A lone tryptophan stands out in this site on a Type VI secretion protein, amid strands and loops that mix leucines and valines with acidic side chains. The binder is a nanobody, and each step mutates the best design so far, called the parent sequence. Every structure and effect here is computed by a predictive model, not measured.

Target: MRNGYLAGLFCCLALGLGGCSSLGFGPSVKLQAATLDVVSMANDDTPLAVDFVAVKDPELHKLLLGLPAAKWFEQREQLQRDYPEGIKVWGLELVPGQHLETEDVPIRGESAAGLLVYASYAGPGMHRLSLDTRKKVWLRFESKNMRLMEP

Starting nanobody: DVQLVESGGGLVQAGGSLRVSCAASGRAFDRYNMGWFRQAPGKEREFVAAISNKGKWKYYADSVKGRFTISRDSAKNTVYLQMNSLKPEDTAVYYCAAELGKDPRKLYLIRVFDYWGQGTQVTVSS

Predicted starting complex, target first:
């Protein structure tokens, strides 16, 4: 009976060394549809860059949660080079007065600990939201900031 | 090439509803992104709504969002604009437009569209 326990412990250690998580079973982007409406004259009547950012690593997600949009847009190319499998970006350009409904979410199903959205408002503020578990979102891009609207 | 024919325009009271249709012929309908534009007397032609070739992208002008719905029916080679809660400001000639769908990201821009119908008049009485 003592040898059976030792065999069981070696199996557990072998599984731990190999990594138990498979690529298909970790958390992933659930977003499948977005309604994006931009008020007239938003951002001083200038277009907005809007990035949906899937972040694979929980520690990187925590770091990006502290990052204002201005810094994200400044650093996004370097961040994507530094974390080529850890960051996936879906970028849009939205114009004042536009209402877009899309069911084509290119980052759907990507491995992610979190999903963020950044908007390139010229004015002060974080201009960042967390969308982590939502299957559908409604974002209103107001004059100086974006809002996550309730169903 | 694709040929576009609008229909379903008419006179309607404010608060009423109307559906305009655009029948497409010639080439494969399923390859075209489709749009609706309108032109009131003395005004420039303005964007109303657009739908991508596969129907996954829908655009609405701020002035019509929540009131108008664009849809397409591949079996009938037709795009529709359902117009609810109509206002006198909606009075215009409504034009159907098409472009060969490569990129659905800028369908609110008039210059994207290569093919145009002749228009159908919608008049909303006060």
């Amino acid at each position: 009976m003592r040898n059976g326990y030792l065999a069981g412990l070696f199996c557990c250690l072998a599984l731990g060394l190999g990594g138990c998580s498979s690529l298909g079973f970790g958390p992933s982007v659930k977003l499948q549809a977005a309604t994006l409406d931009v008020v007239s004259m938003a951002n001083d009547d200038t277009p907005l860059a809007v990035d949906f950012v899937a972040v694979k690593d929980p520690e990187l997600h925590k770091l990006l949660l502290g990052l204002p949009a201005a810094k994200w847009f400044e650093q996004r190319e370097q961040l994507q080079r530094d974390y080529p499998e850890g960051i996936k970006v879906w970028g849009l350009e939205l114009v004042p007065g536009q209402h877009l409904e899309t069911e084509d979410v290119p980052i759907r199903g990507e491995s992610a600990a979190g999903l963020l959205v950044y908007a390139s408002y010229a004015g002060p503020g974080m201009h960042r939201l967390s969308l982590d578990t939502r299957k559908k979102v409604w974002l209103r891009f107001e004059s100086k900031n974006m809002r996550l609207m309730e169903p | 090439d694709v040929q576009l024919v609008e229909s379903g325009g008419g006179l309607v009271q404010a608060g009423g509803s109307l559906r305009v249709s655009c029948a497409a012929s010639g080439r494969a309908f399923d390859r075209y992104n489709m749009g609706w534009f309108r032109q009131a007397p003395g005004k420039e032609r303005e964007f109303v709504a657009a739908i991508s070739n596969k129907g996954k992208w829908k655009y609405y002008a701020d002035s019509v969002k929540g009131r108008f719905t664009i849809s397409r029916d591949s079996a009938k080679n037709t795009v529709y604009l359902q117009m609810n809660s109509l206002k006198p400001e909606d009075t215009a000639v409504y034009y159907c437009a098409a472009e060969l769908g490569k990129d659905p990201r800028k369908l609110y821009l008039i210059r994207v569209f290569d093919y145009w119908g002749q228009g159908t008049q919608v008049t909303v009485s006060s």

Numbering is sequential along each chain, with no antibody scheme. At the start, the binder's CDR2 loop and adjoining framework pair backbone to backbone with the target from Gly97 to Glu103, while CDR3 reaches toward the target's Glu93 and Val95.

Problem: Does K56L confer improved recognition of the target?

Solution: Yes, predicted recognition improves greatly. In CDR2, leucine keeps lysine's backbone hydrogen bonds to the target's Thr102 and Glu103 and still rests against Asp104. Elsewhere, binder Asp62 loses a hydrogen bond to target Ser40. These contacts don't explain the gain, but K56L is carried forward.

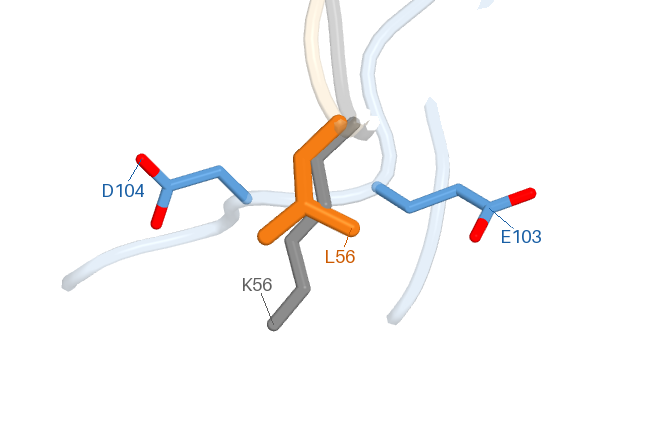
K56L, with the old side chain in gray, the new one in orange and the target's Glu103 and Asp104 in blue. Each close-up shows one of several predicted models, with close polar atoms joined by dashes; the text follows the consensus of the predictions, so the two can differ.

Problem: With W57H/R105H/K106N, does the binder become less sticky toward the target?

Solution: Yes, it is predicted to be far less sticky, and it cannot be placed reliably. In the parent sequence, Trp57 covers the target's Leu92, Leu100 and Thr102, while in CDR3 Arg105 touches target Leu92 and Lys106 forms a salt bridge with target Glu93. Any of the three mutations could be responsible.

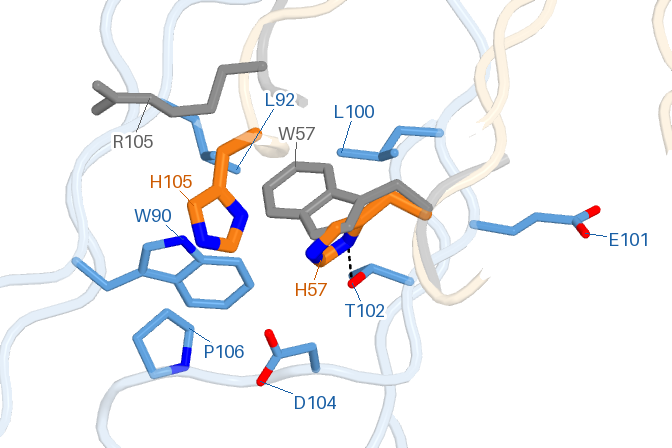
W57H and R105H near target residues including Trp90, Leu92, Leu100 and Asp104.

Problem: Does W57M make the nanobody bind the target better?

Solution: No, predicted binding is worse. Methionine still touches the target's Leu100 and Asp104, but gives up tryptophan's packing against Leu92 and Thr102 and its hydrogen bond to Asp104. Binder Leu56 also loses its bond to target Thr102. In these surroundings, the slimmer side chain seems to cover the patch less well.

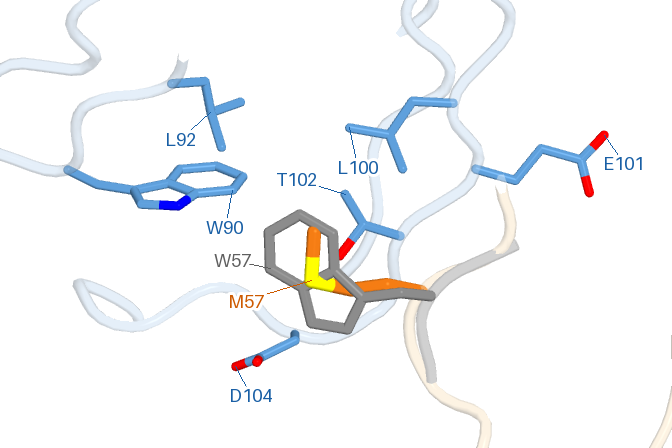
W57M beside the target's Leu92, Leu100, Thr102 and Asp104.

Problem: Gain, loss or no change from K58R?

Solution: A predicted gain. This CDR2 position keeps its backbone hydrogen bond with the target's Glu101, and arginine adds packing against that residue and salt bridges to both Glu101 and Glu103. Its broad charged tip probably reaches these acids more easily than lysine's amine does. K58R joins the parent sequence.

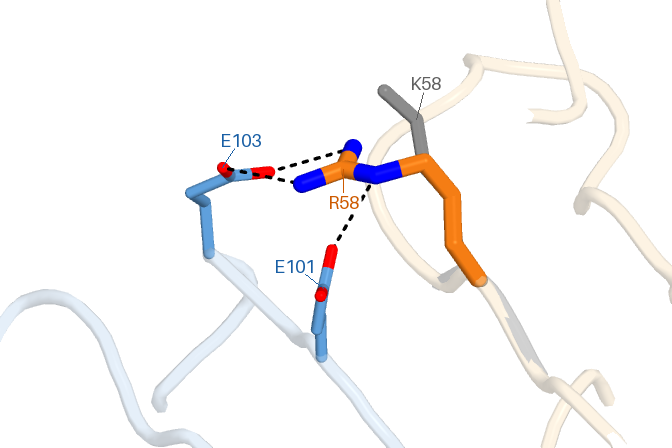
K58R with the target's Glu101 and Glu103.

Problem: Does Y59R/E99V/K106A improve recognition of the target?

Solution: No, computed recognition worsens sharply, and no dependable complex emerges. The binder gives up Tyr59, which lies against the target's Gln98 and Leu100, and Lys106, which pairs with target Glu93. Its own Glu99, in CDR3, has no lasting contact with the target. The three effects cannot be separated here.

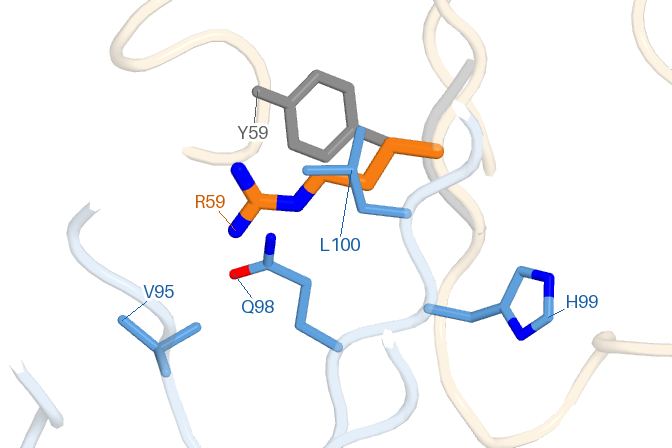
Y59R laid onto the parent sequence's pose, near the target's Val95, Gln98, His99 and Leu100.

Problem: Is the W57M/Y59R/P104N variant less sticky toward the target?

Solution: No, it is predicted to be stickier. Binder Arg59 keeps tyrosine's packing against the target's Gln98 and Leu100, and adds hydrogen bonds to Gln98 and the backbone of Glu93. Binder Met57 covers target Leu92, Leu100 and Thr102, though it lacks tryptophan's contacts with Asp104. In CDR3, Asn104 grazes target Leu92, where proline had no stable contact.

Binder Arg58 loses its salt bridge to target Glu103, so there is a trade. Still, two mutations seen in losing variants now belong to a winner, a reminder that context matters. All three are carried forward.

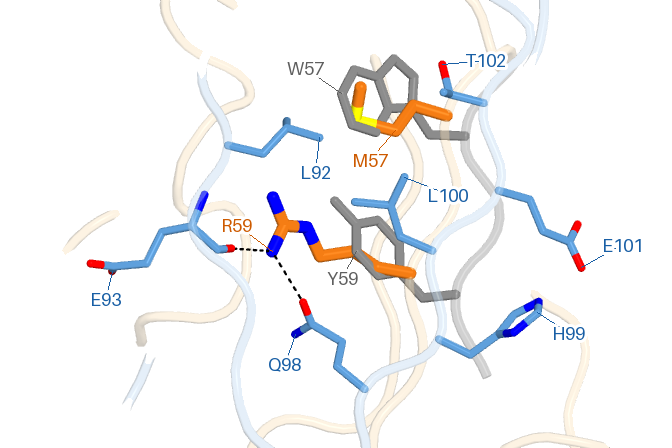
W57M and Y59R among the target's Leu92, Glu93, Gln98, Leu100 and Thr102.

Problem: Does L109I make the nanobody bind better?

Solution: No, it is expected to bind far worse. In CDR3, Leu109 only brushes the target's Glu93, whereas isoleucine settles against target Gln98 and the binder shifts. Binder Arg59 loses its hydrogen bond to the target's Glu93 backbone. Branching closer to the backbone may push the loop into a less favorable position.

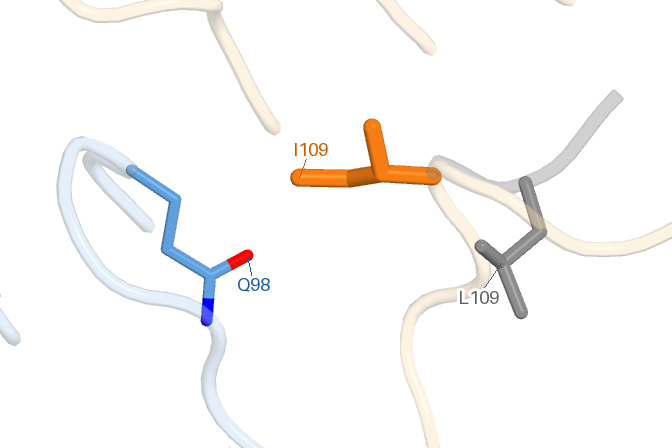
L109I near the target's Gln98, with the old binder laid onto the new pose.

Problem: Gain, loss or no change from L56N/K106H/Y108K?

Solution: A large predicted loss. Binder Asn56 keeps its backbone bond but loses leucine's packing against the target's Glu103 and Asp104. Binder residue 106 moves from target Glu93 to Gly91 and Leu92. Binder Lys108 hardly reaches Glu93, where tyrosine made a hydrogen bond and also touched target Val95. The whole pose shifts, and no single mutation can be blamed.

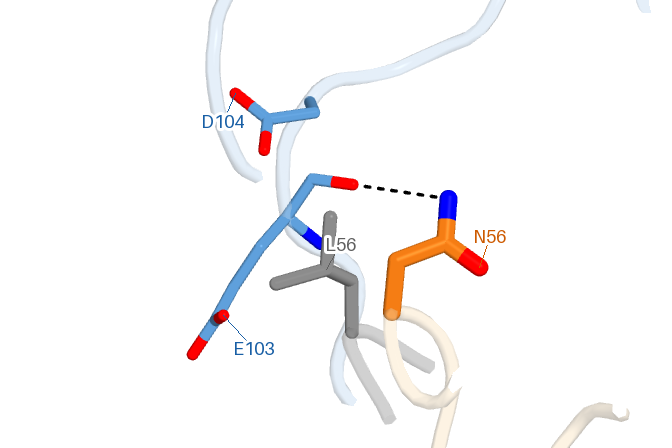
L56N beside the target's Glu103 and Asp104.

Problem: Does R59Y confer improved recognition?

Solution: No, modelled recognition is far worse. Tyrosine still lies against the target's Gln98 and Leu100, but the hydrogen bonds to Gln98 and the Glu93 backbone disappear. Binder Arg105 also loses its backbone pairing with target Glu93. This reversal isolates the value of Arg59, and suggests that its polar tip helps hold both binder loops in place.

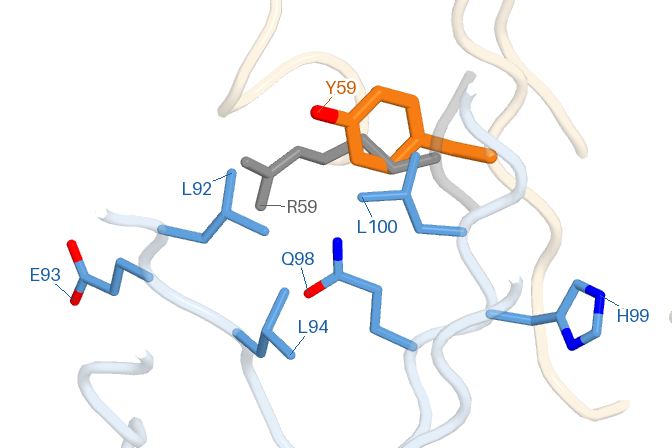
R59Y near target residues including Glu93, Gln98 and Leu100.

Problem: With L56M/K106S/Y108L, does the binder become less sticky?

Solution: Yes, much less sticky in the prediction. Binder Met56 keeps leucine's contacts, but Ser106 lets go of the target's Glu93. Binder Leu108 finds target Trp90 and Leu92 and pairs with the Glu93 backbone, replacing tyrosine's hold on Glu93 and Val95. Those new contacts apparently do not make up for what the combination removes.

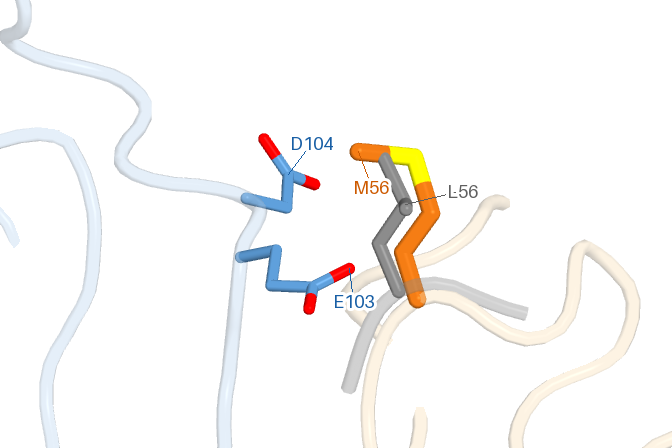
L56M with the target's Glu103 and Asp104.

Problem: Does R58E/R105Q/Y108D make the nanobody bind the target better?

Solution: No, predicted binding falls steeply, leaving no trustworthy pose. Acids replace binder Arg58, which pairs with target Glu101, and binder Tyr108, which bonds to target Glu93. The binder's Arg105 loses its positive charge as well. Repulsion from this acidic surface is a plausible cause.

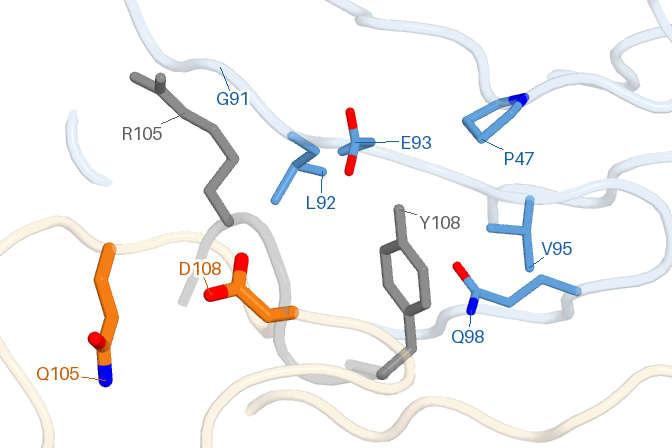
Y108D and R105Q laid onto the parent sequence's pose, near the target's Gly91, Leu92, Glu93 and Val95.

Problem: Gain, loss or no change from M57P/R58K/R59T?

Solution: A large computed loss, with no convincing placement of the binder. These CDR2 positions normally cover the target's Leu92 and Leu100 and bond to its Glu101, Gln98 and Glu93. Proline may distort the paired backbone, and threonine is probably too short to stand in for arginine, but neither is tested alone.

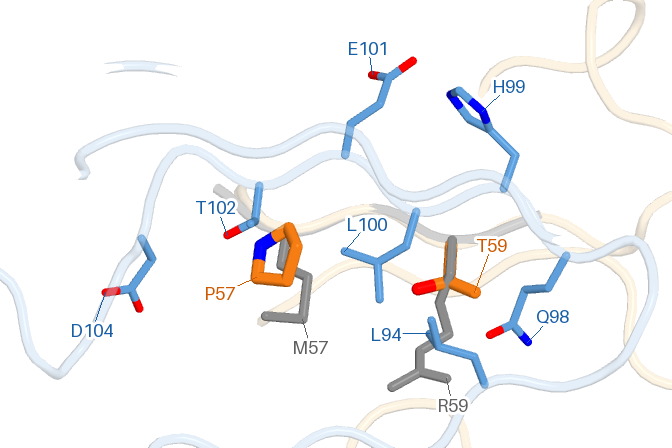
R59T and M57P laid onto the parent sequence's pose, near the target's Gln98, Leu100 and Thr102.

Problem: Does R59Y/K106Y/V112I improve recognition of the target?

Solution: No, predicted recognition worsens. Binder Tyr59 again lacks arginine's hydrogen bonds. In CDR3, Tyr106 touches target Glu93 as lysine did, and residue 112 stays out of steady contact. The drop is milder than with R59Y alone, so the other mutations may compensate in part, though the contacts don't make clear how.

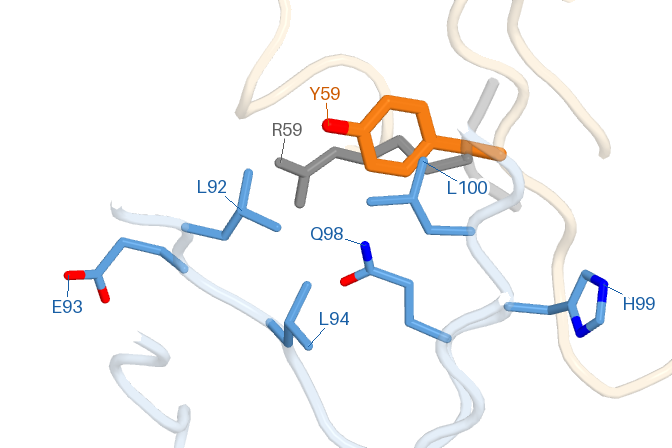
R59Y with the target's Leu92, Glu93, Leu94, Gln98, His99 and Leu100.

Problem: Does Y108F leave the binder less sticky toward the target?

Solution: Yes, it is modelled as less sticky. Phenylalanine keeps the ring against the target's Glu93 and Val95 but loses the hydrogen bond to Glu93. Since the mutation removes only a hydroxyl, that bond probably contributes, although binder Lys65 and Arg105 lose contacts too.

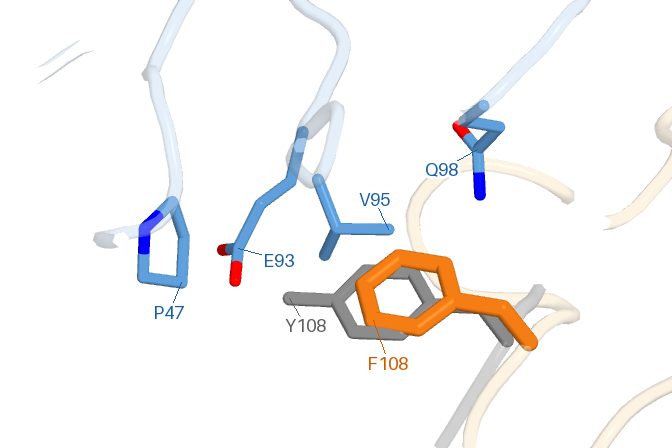
Y108F among the target's Pro47, Glu93, Val95 and Gln98.

Problem: Does R58K/R59Y/R111E make the nanobody bind better?

Solution: No, it is predicted to bind much worse. Binder Lys58 keeps the backbone bond to target Glu101 without the salt bridge, and binder Tyr59 drops the hydrogen bonds to target Glu93 and Gln98. CDR3 residue 111 makes no regular contact in either form. The result fits the earlier single mutations at 58 and 59, though the added negative charge may also matter.

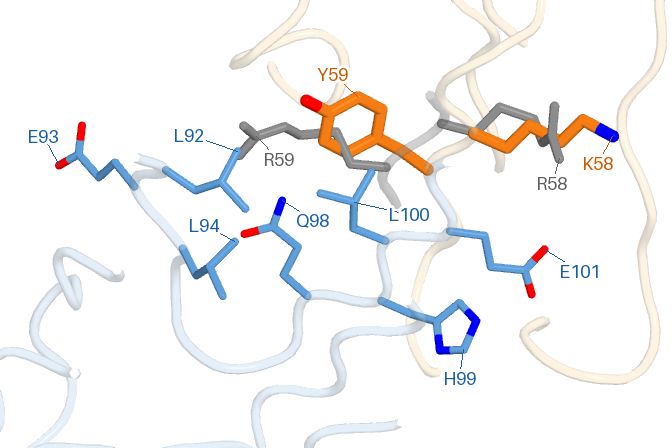
R59Y and R58K near the target's Glu93, Gln98, Leu100 and Glu101.

Problem: Gain, loss or no change from Y108K?

Solution: A large predicted loss. Lysine might seem a natural partner for the target's Glu93, yet it makes no lasting contact at all. Both tyrosine's hydrogen bond and its packing against target Glu93 and Val95 vanish. The fall is greater than with phenylalanine, which suggests that the ring matters as well as the hydroxyl.

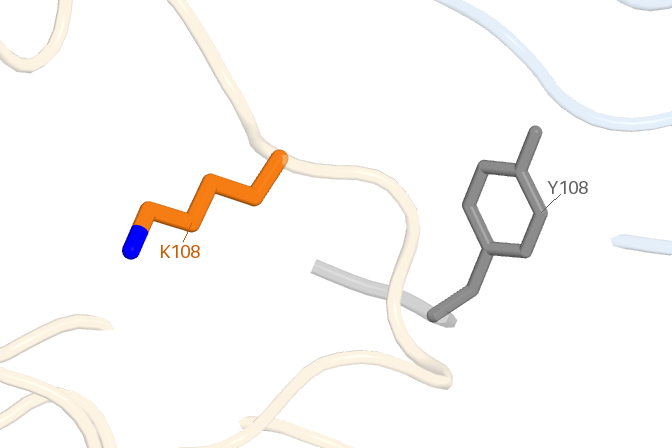
Y108K, with the old binder laid onto the new pose and no target residue close enough to draw.

Problem: Does L56I confer improved recognition of the target?

Solution: No, computed recognition worsens greatly. Like leucine, isoleucine pairs with the backbone of the target's Glu103 and rests against Glu103 and Asp104. The contacts leave this result unexplained.

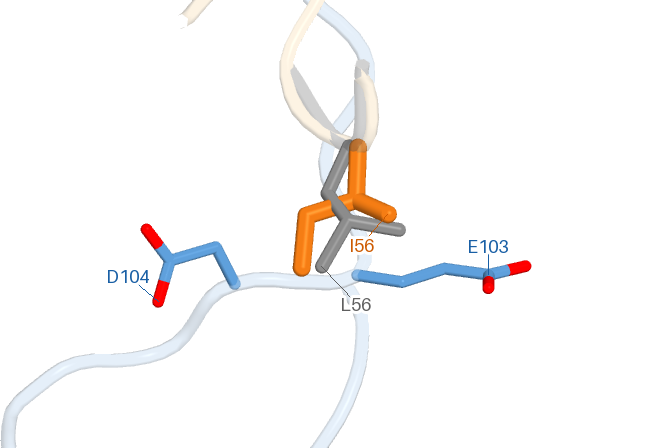
L56I beside the target's Glu103 and Asp104.

The best design comes from the sixth step and carries K56L/W57M/K58R/Y59R/P104N. It is predicted to bind far better than the starting nanobody, and its interface is modelled with confidence.

Final nanobody: DVQLVESGGGLVQAGGSLRVSCAASGRAFDRYNMGWFRQAPGKEREFVAAISNKGLMRRYADSVKGRFTISRDSAKNTVYLQMNSLKPEDTAVYYCAAELGKDNRKLYLIRVFDYWGQGTQVTVSS

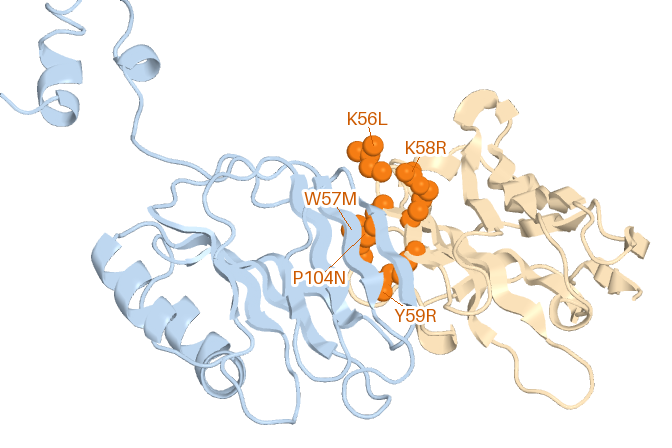
The final complex, with the target in pale blue, the binder in pale orange and the side chains that differ from the start as orange spheres.

What does this target want? The predictions favor a binder whose backbone at positions 56, 58 and 60 pairs with the target's Glu103, Glu101 and His99. Along that stretch of the binder they favor leucine at 56, arginine at 58 to meet the target's acids, and arginine at 59 to bond with target Gln98 and the Glu93 backbone. Binder position 57 covers the target's Leu92 and Leu100 with a hydrophobic side chain. Methionine serves in the final combination, although it loses to tryptophan when introduced alone.

In CDR3, the favored design gathers around the target's Glu93. Binder Arg105 pairs with its backbone, Lys106 lies against it, and Tyr108 supplies both a ring and a hydroxyl. Of these three, only Tyr108 is tested on its own.

The predictions argue against acidic replacements facing this already acidic site, against giving up Arg59 or Tyr108, and against treating isoleucine as interchangeable with leucine at binder positions 56 and 109.